Q: The target is a bacterial DUF302 domain-containing protein: MLAGLFHWYSPYDVAQTARQLEDALKVQGFTIFTHFDHSRAAQEVGYQMLPTVVLVFGNPKGGTPLMLAAPTLAIDLPSKILIRQDKNLTVEVFFNTMAYLKERHHLINMDKEVIDFDQKVREIIRSSLRPHHRCV

The starting nanobody, numbered sequentially, is: QVQLVESGGGLVQAGGSLRLSCGASGTSLIILMMGWYRQASGKQRELVASIFDDGRTNYADSVKGRFTISRDNAKNTVYLQMNSLKPEDTAVYYCKALINGENDSAEYWGQGTQVTVSS

Here is the predicted structure of the unmutated complex.
């Protein structure tokens, strides 16, 4: 477990996982600012990298109060989700939590806002990855 | 907690077949993926085959066409049918399961079952 990252497995490939997360984030009011396709960038400079995409998302309504309270947060925002395939063909999803960024930038207050943001993003991700319970 | 129990290993002649089973217990959550990995003496553990809860499968190139993974969701059990076995298939075979939690995920491993293929 890496500090500041939530982690899940996806049953879908990287491209489909990214599309589903992007769509779910948009439905929940987030803007998708960009993707970074690291494996395509790696190939353009002569390296092989298993599929690796970073989604960059957020909204100014939530992010602006945090940056006003701790201006250095601007270097780490908007929020990011990493979607990657490992050598075992397993697809992983990581979320760079606001709770971790709050600690890094010494944001003293706004605990509820940070907790609520991370919980909302967590639920969007979990729902998109089909976390169904099975009756015994 | 979550326990994985493998069975079905043993000694078999080259060209023969074995069927491995792995049952999972101790969870009411959906097991996202179950799979088989193997580790030959002195080598790193490698993926053999995996199967997701919806039936999608993956195979290592070295076993395609010879091994078949299947899953019984009602029993939380995964099977590996191994046909046309070769001496290089000799290894300890480990069952793996992936389960997503609230903030993190967990992987679970069985204790392994030995498969030995004699020439």
């Amino acid at each position: 477990m890496l500090a500041g990252l939530f982690h899940w497995y996806s049953p879908y490939d990287v491209a489909q996982t990214a599309r589903q997360l992007e769509d779910a984030l948009k439905v929940q009011g987030f803007t998708i600012f960009t993707h970074f396709d690291h494996s395509r960038a790696a190939q353009e400079v002569g390296y092989q990298m298993l599929p690796t995409v970073v989604l960059v998302f957020g909204n100014p309504k939530g992010g602006t109060p945090l940056m006003l309270a701790a201006p250095t947060l601007a270097i780490d925002l908007p929020s990011k989700i990493l979607i990657r395939q490992d050598k075992n063909l397993t697809v992983e999803v990581f979320f760079n939590t606001m709770a971790y960024l709050k600690e890094r930038h010494h944001l003293i207050n706004m605990d509820k806002e940070v907790i609520d943001f991370d919980q909302k993003v967590r639920e969007i991700i979990r729902s998109s990855l089909r976390p169904h319970h099975r009756c015994v | 907690q979550v326990q994985l129990v493998e069975s079905g290993g043993g000694l078999v002649q080259a060209g023969g077949s074995l069927r491995l089973s792995c049952g999972a217990s101790g969870t009411s959550l959906i097991i996202l993926m179950m799979g088989w990995y193997r580790q030959a003496s002195g080598k790193q553990r490698e993926l053999v085959a995996s199967i997701f809860d919806d039936g999608r499968t993956n195979y290592a190139d070295s076993v395609k066409g010879r091994f078949t993974i299947s899953r019984d969701n009602a029993k939380n059990t995964v099977y590996l049918q191994m046909n046309s076995l070769k001496p290089e298939d000799t290894a300890v075979y480990y069952c793996k399961a992936l389960i997503n939690g609230e903030n993190d995920s967990a992987e679970y491993w069985g204790q392994g079952t030995q498969v030995t293929v004699s020439s």

A: All structures and binding outcomes here are computed predictions, not measurements.

Q: What does the binder substitution Asp54Leu do in the first round?

A: Asp54, in CDR2, has no lasting target contact. Predicted binding is about unchanged, so the starting design remains the template, the best design so far. Leucine reaches target Tyr12, apparently to little benefit.

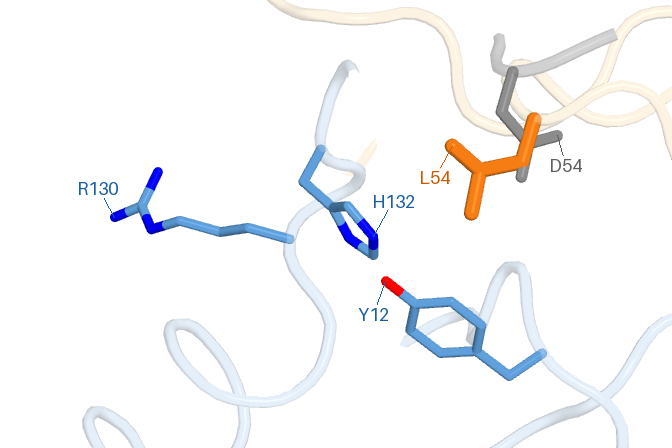
Asp54Leu near target Tyr12, Arg130 and His132, with the old side chain gray, the new one orange and target residues blue. Throughout, dashed lines are the polar contacts of just the one model drawn; the text goes by what most predictions agree on, which may be fewer bonds.

Q: What about Asp54Leu together with Ser105Gly?

A: Ser105, in CDR3, rests against target His7 and Tyr9. The pair is superior by the score and becomes the template. Leu54 meets target Pro131, and Gly105 forms a backbone-to-backbone hydrogen bond with His7. Since Asp54Leu alone is neutral, glycine probably drives the gain by letting the main chains approach.

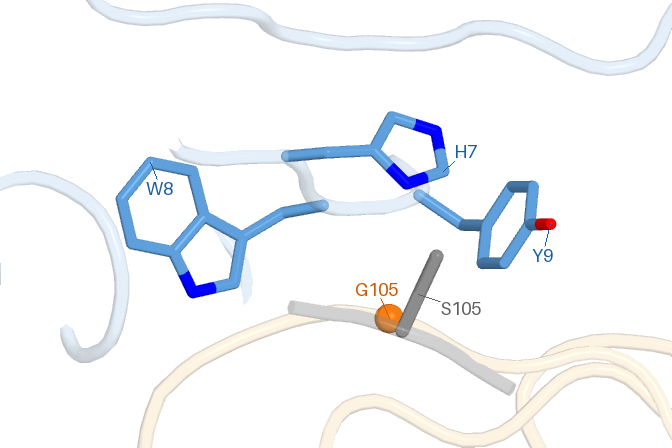
Ser105Gly beside target His7, Trp8 and Tyr9.

Q: And Gly105Asp, replacing the glycine bonded to target His7?

A: Predicted binding is far weaker, and the binder cannot be placed reliably. A charged side chain may not fit where the backbones meet.

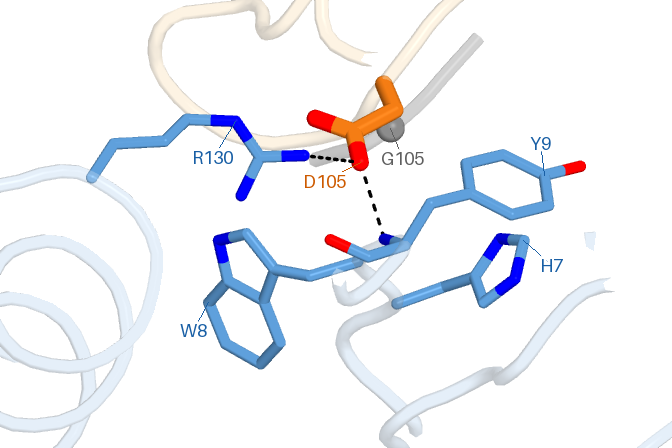
Gly105Asp with target His7, Trp8, Tyr9 and Arg130.

Q: How does Ile99Thr fare in CDR3?

A: Ile99 only grazes target Tyr9. The substitution is predicted to impair binding. Threonine grazes it too, and small contact shifts elsewhere offer no clear explanation.

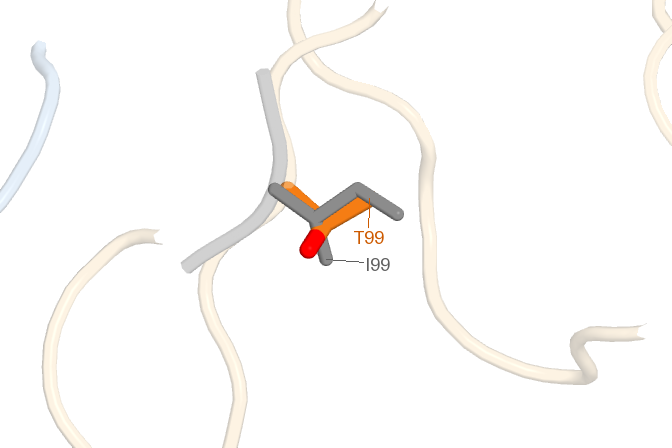
Ile99Thr, with no target residue near enough to show.

Q: What happens next door with Leu98Ala?

A: Leu98 lies against target Tyr9 and Thr90. The variant is inferior by the score. Alanine keeps only Tyr9, and binder Asp53 loses target Pro131. A methyl group is probably too small to cover this patch.

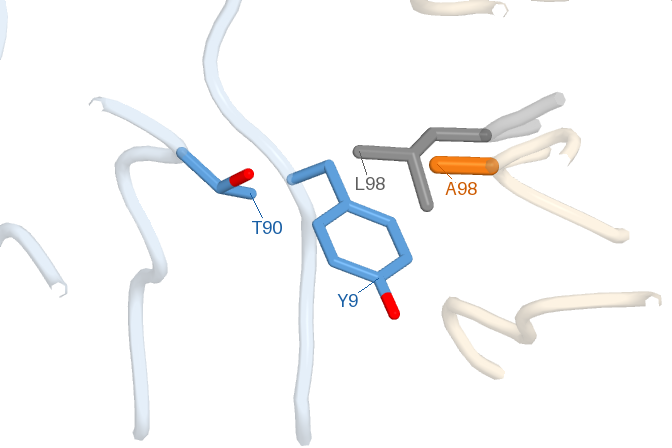
Leu98Ala beside target Tyr9 and Thr90.

Q: And Asn100Thr?

A: This CDR3 asparagine touches target Trp8 and Tyr9 and hydrogen-bonds to the Tyr9 backbone. Predicted binding is much weaker. No dependable binding arrangement emerges, perhaps because the shorter, branched threonine cannot reproduce the amide's bond to the strand.

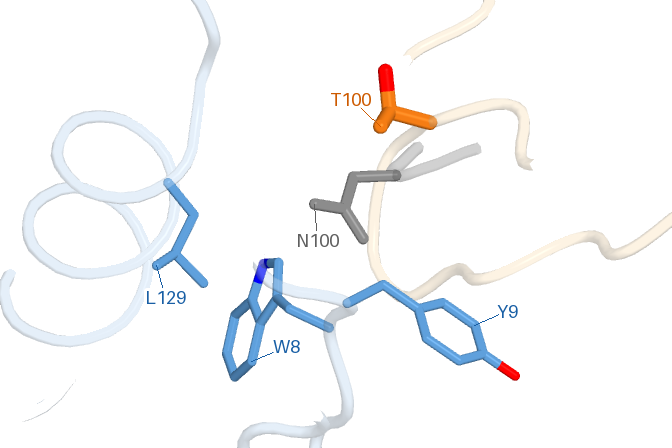
Asn100Thr near target Trp8, Tyr9 and Leu129.

Q: What if Phe52Gly is paired with Gly105Ser?

A: Phe52, in CDR2, sits on target Pro11, while Gly105 bonds to target His7. The pair is far inferior by the score. Gly52 has no stable contact, although Ser105 hydrogen-bonds to His7 and touches target Trp8 and Tyr9. Losing the ring and undoing the earlier gain may both contribute.

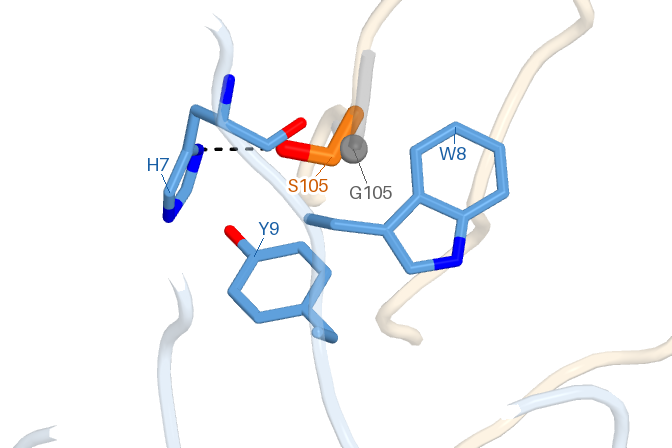
Gly105Ser with target His7, Trp8 and Tyr9.

Q: What does Leu54Val do?

A: Leu54 contacts target Pro131. With valine, predicted binding is stronger, making this the template. Val54 settles against target Pro11, while binder Asn100 loses its packing against target Tyr9. The compact hydrophobic side chain may fit this target loop better.

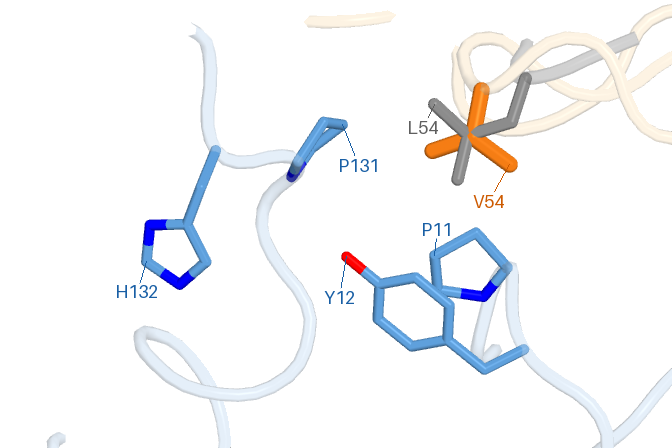
Leu54Val among target Pro11, Tyr12, Pro131 and His132.

Q: How about Asn103Pro in CDR3?

A: Asn103 touches target Phe6, pairs with the His7 backbone and hydrogen-bonds to Arg122. The substitution is predicted to impair binding severely. Proline's backbone bonds to target Arg122 and Arg126, but the Phe6 and His7 contacts vanish, as do bonds from binder Gly101 and Glu102 to target Trp8. Proline is rigid and lacks an amide hydrogen, which likely disrupts pairing along the strand.

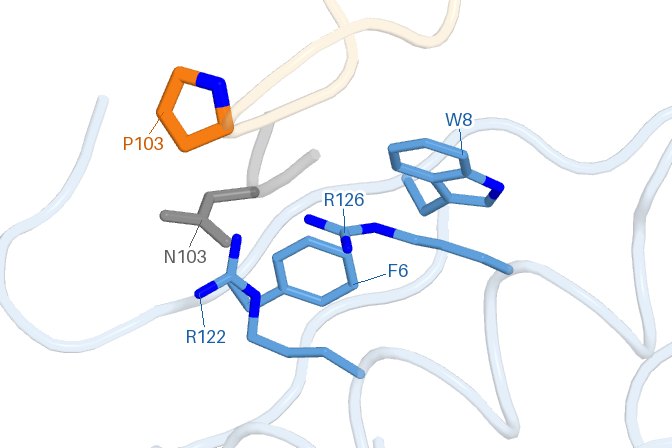
Asn103Pro with target Phe6, Trp8, Arg122 and Arg126.

Q: And Leu32Val in CDR1?

A: Leu32 lies across target Tyr9, Ser10 and Pro11. The variant is superior by the score and becomes the template. Valine keeps Tyr9 and Pro11 but gives up Ser10. The contacts alone do not explain the gain, though a smaller residue may fit more easily.

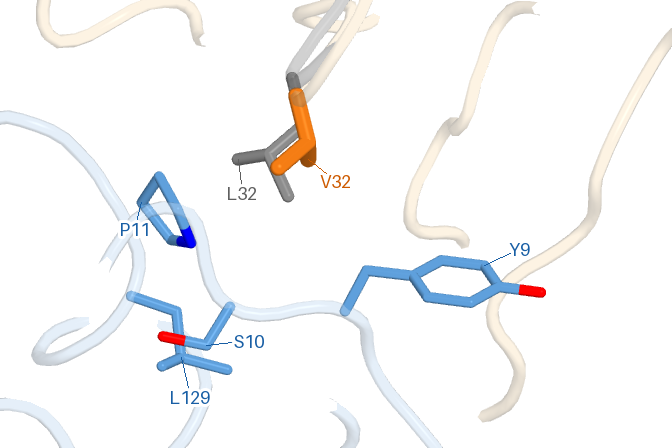
Leu32Val beside target Tyr9, Ser10, Pro11 and Leu129.

Q: What comes of Val32Arg with Asn103Gly?

A: Val32 touches target Tyr9 and Pro11, and Asn103 engages target Phe6, His7 and Arg122. Predicted binding is weaker. Arginine adds hydrogen bonds to the target backbone at Tyr9 and Leu129, but glycine retains only the His7 bond, and binder Gly101 loses its bonds to target Trp8 and Arg126. Either arginine's bulk or a looser CDR3 could be responsible.

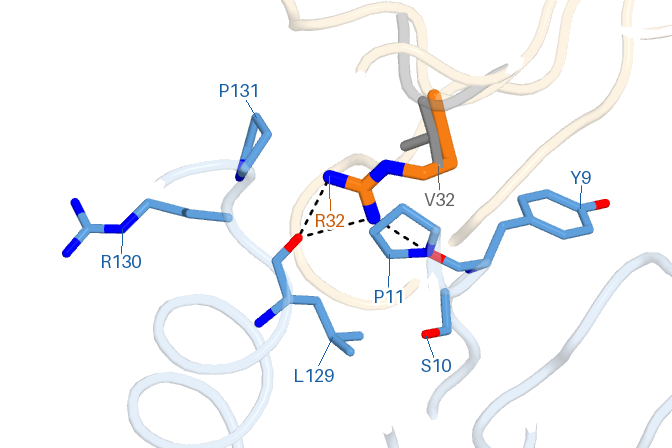
Val32Arg near target Tyr9, Ser10, Pro11 and Leu129.

Q: What about Phe52Ile, changing the ring that sits on target Pro11?

A: It is far inferior by the score. Isoleucine still touches Pro11, but binder Val54 loses target Pro11 and Tyr12, and the binder's framework Tyr37 loses target Asn88. Flat aromatic rings stack well on proline, and this one may also position its neighbors.

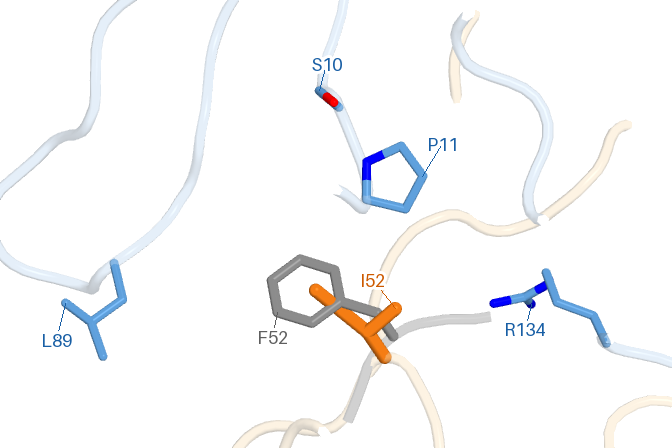
Phe52Ile with target Ser10, Pro11, Leu89 and Arg134.

Q: And Phe52Asp, at that same contact?

A: Predicted binding is far weaker. Aspartate scarcely reaches target Pro11, the binder shifts, and its Val54 trades target Pro11 and Tyr12 for His132. A small charged group seems poorly suited to proline's nonpolar face.

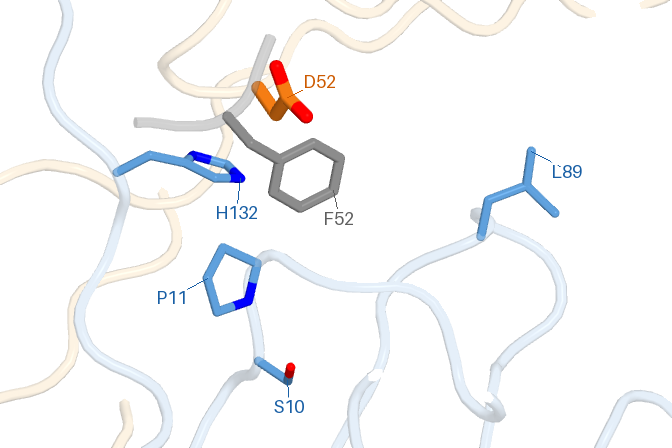
Phe52Asp with target Ser10, Pro11, Leu89 and His132.

Q: How does the Glu102Asp round go?

A: Glu102, in CDR3, forms a salt bridge with target Arg122 and bonds through its backbone to target Trp8. The variant is about level by the score, so the template stays. Aspartate keeps the Trp8 bond and bridges to target Arg126 instead, suggesting that either arginine can serve.

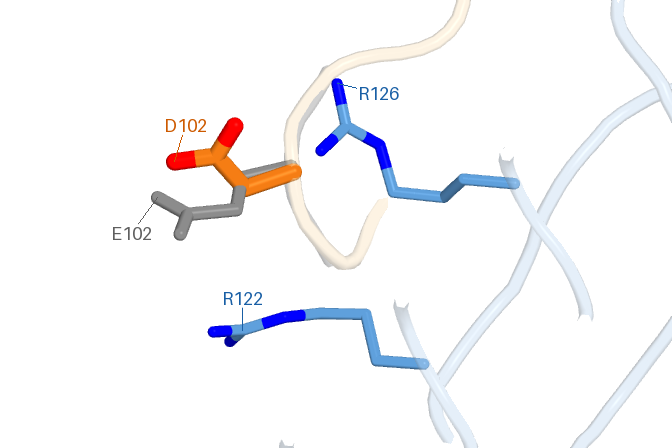
Glu102Asp beside target Arg122 and Arg126.

Q: What about Val32Phe with Gly105Ser?

A: Val32 contacts target Tyr9 and Pro11, and Gly105 bonds to target His7. Together, the substitutions are predicted to impair binding greatly. Ser105 keeps the backbone pairing, but Phe32 loses Tyr9, binder Val54 loses target Pro11 and Tyr12, and binder Asp104 loses a bond to His7. Added bulk at either site may unsettle the fit.

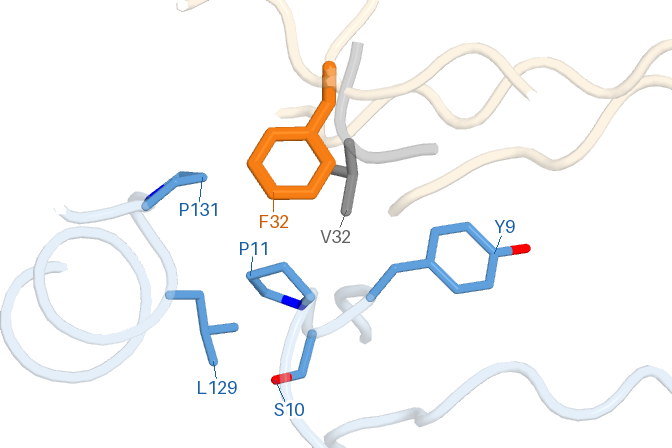
Val32Phe near target Tyr9, Ser10, Pro11, Leu129 and Pro131.

Q: And Leu98Phe?

A: In this template, Leu98 rests on target Tyr9. Predicted binding is weaker with phenylalanine. The ring adds target Thr90, but binder Tyr37 loses target Asn88. As alanine is also inferior, the site appears to prefer leucine's intermediate size.

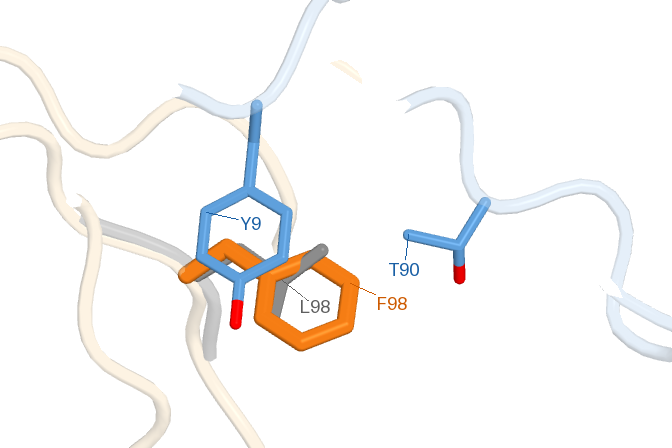
Leu98Phe beside target Tyr9 and Thr90.

Q: What does Phe52Leu do to the contact with target Pro11?

A: The variant is far inferior by the score. Leucine still reaches Pro11, but binder Val54 and Arg56 lose their contacts with it, and binder Tyr37 parts from target Asn88. Hydrophobicity alone apparently cannot replace the ring.

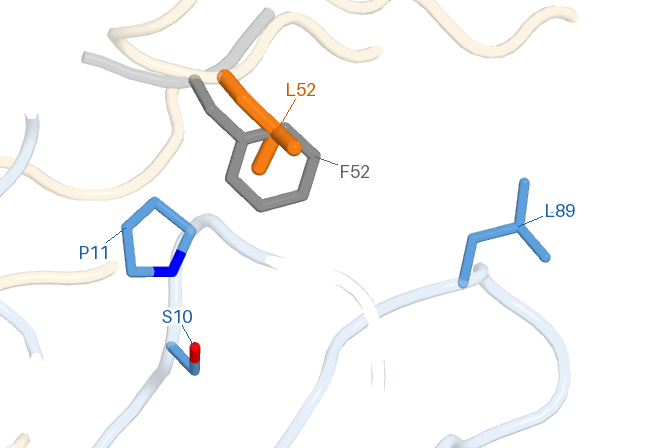
Phe52Leu with target Ser10, Pro11 and Leu89.

Q: Which design is best overall?

A: The template carrying Leu32Val, Asp54Val and Ser105Gly is far superior to the start by the score, with a confidently modeled interface. Its sequence is: QVQLVESGGGLVQAGGSLRLSCGASGTSLIIVMMGWYRQASGKQRELVASIFDVGRTNYADSVKGRFTISRDNAKNTVYLQMNSLKPEDTAVYYCKALINGENDGAEYWGQGTQVTVSS

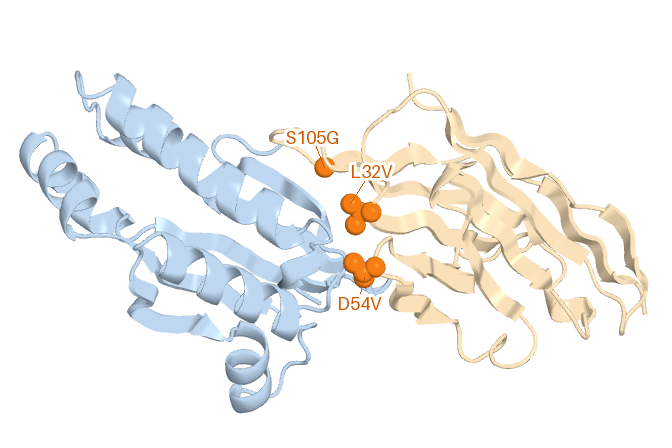
The final complex, with the target pale blue, the binder pale orange and side chains that differ from the start as orange spheres.

Q: What does this target want from a binder?

A: The predictions favor a CDR3 that hydrogen-bonds closely along the target strand from Phe6 to Tyr9, with asparagines at binder positions 100 and 103 and glycine at 105. Either acidic residue at 102 can meet an arginine on the target's helix, while leucine suits 98 and isoleucine is preferred to threonine at 99.

Around target Pro11, they favor the binder's aromatic Phe52, flanked by compact valines at 32 and 54, with Arg56 bonding to the target backbone. They argue against removing that ring, shrinking or enlarging Leu98, or placing threonine at 100, proline at 103 or aspartate at 105. A new contact is no assurance of stronger predicted binding, especially when neighboring residues lose theirs.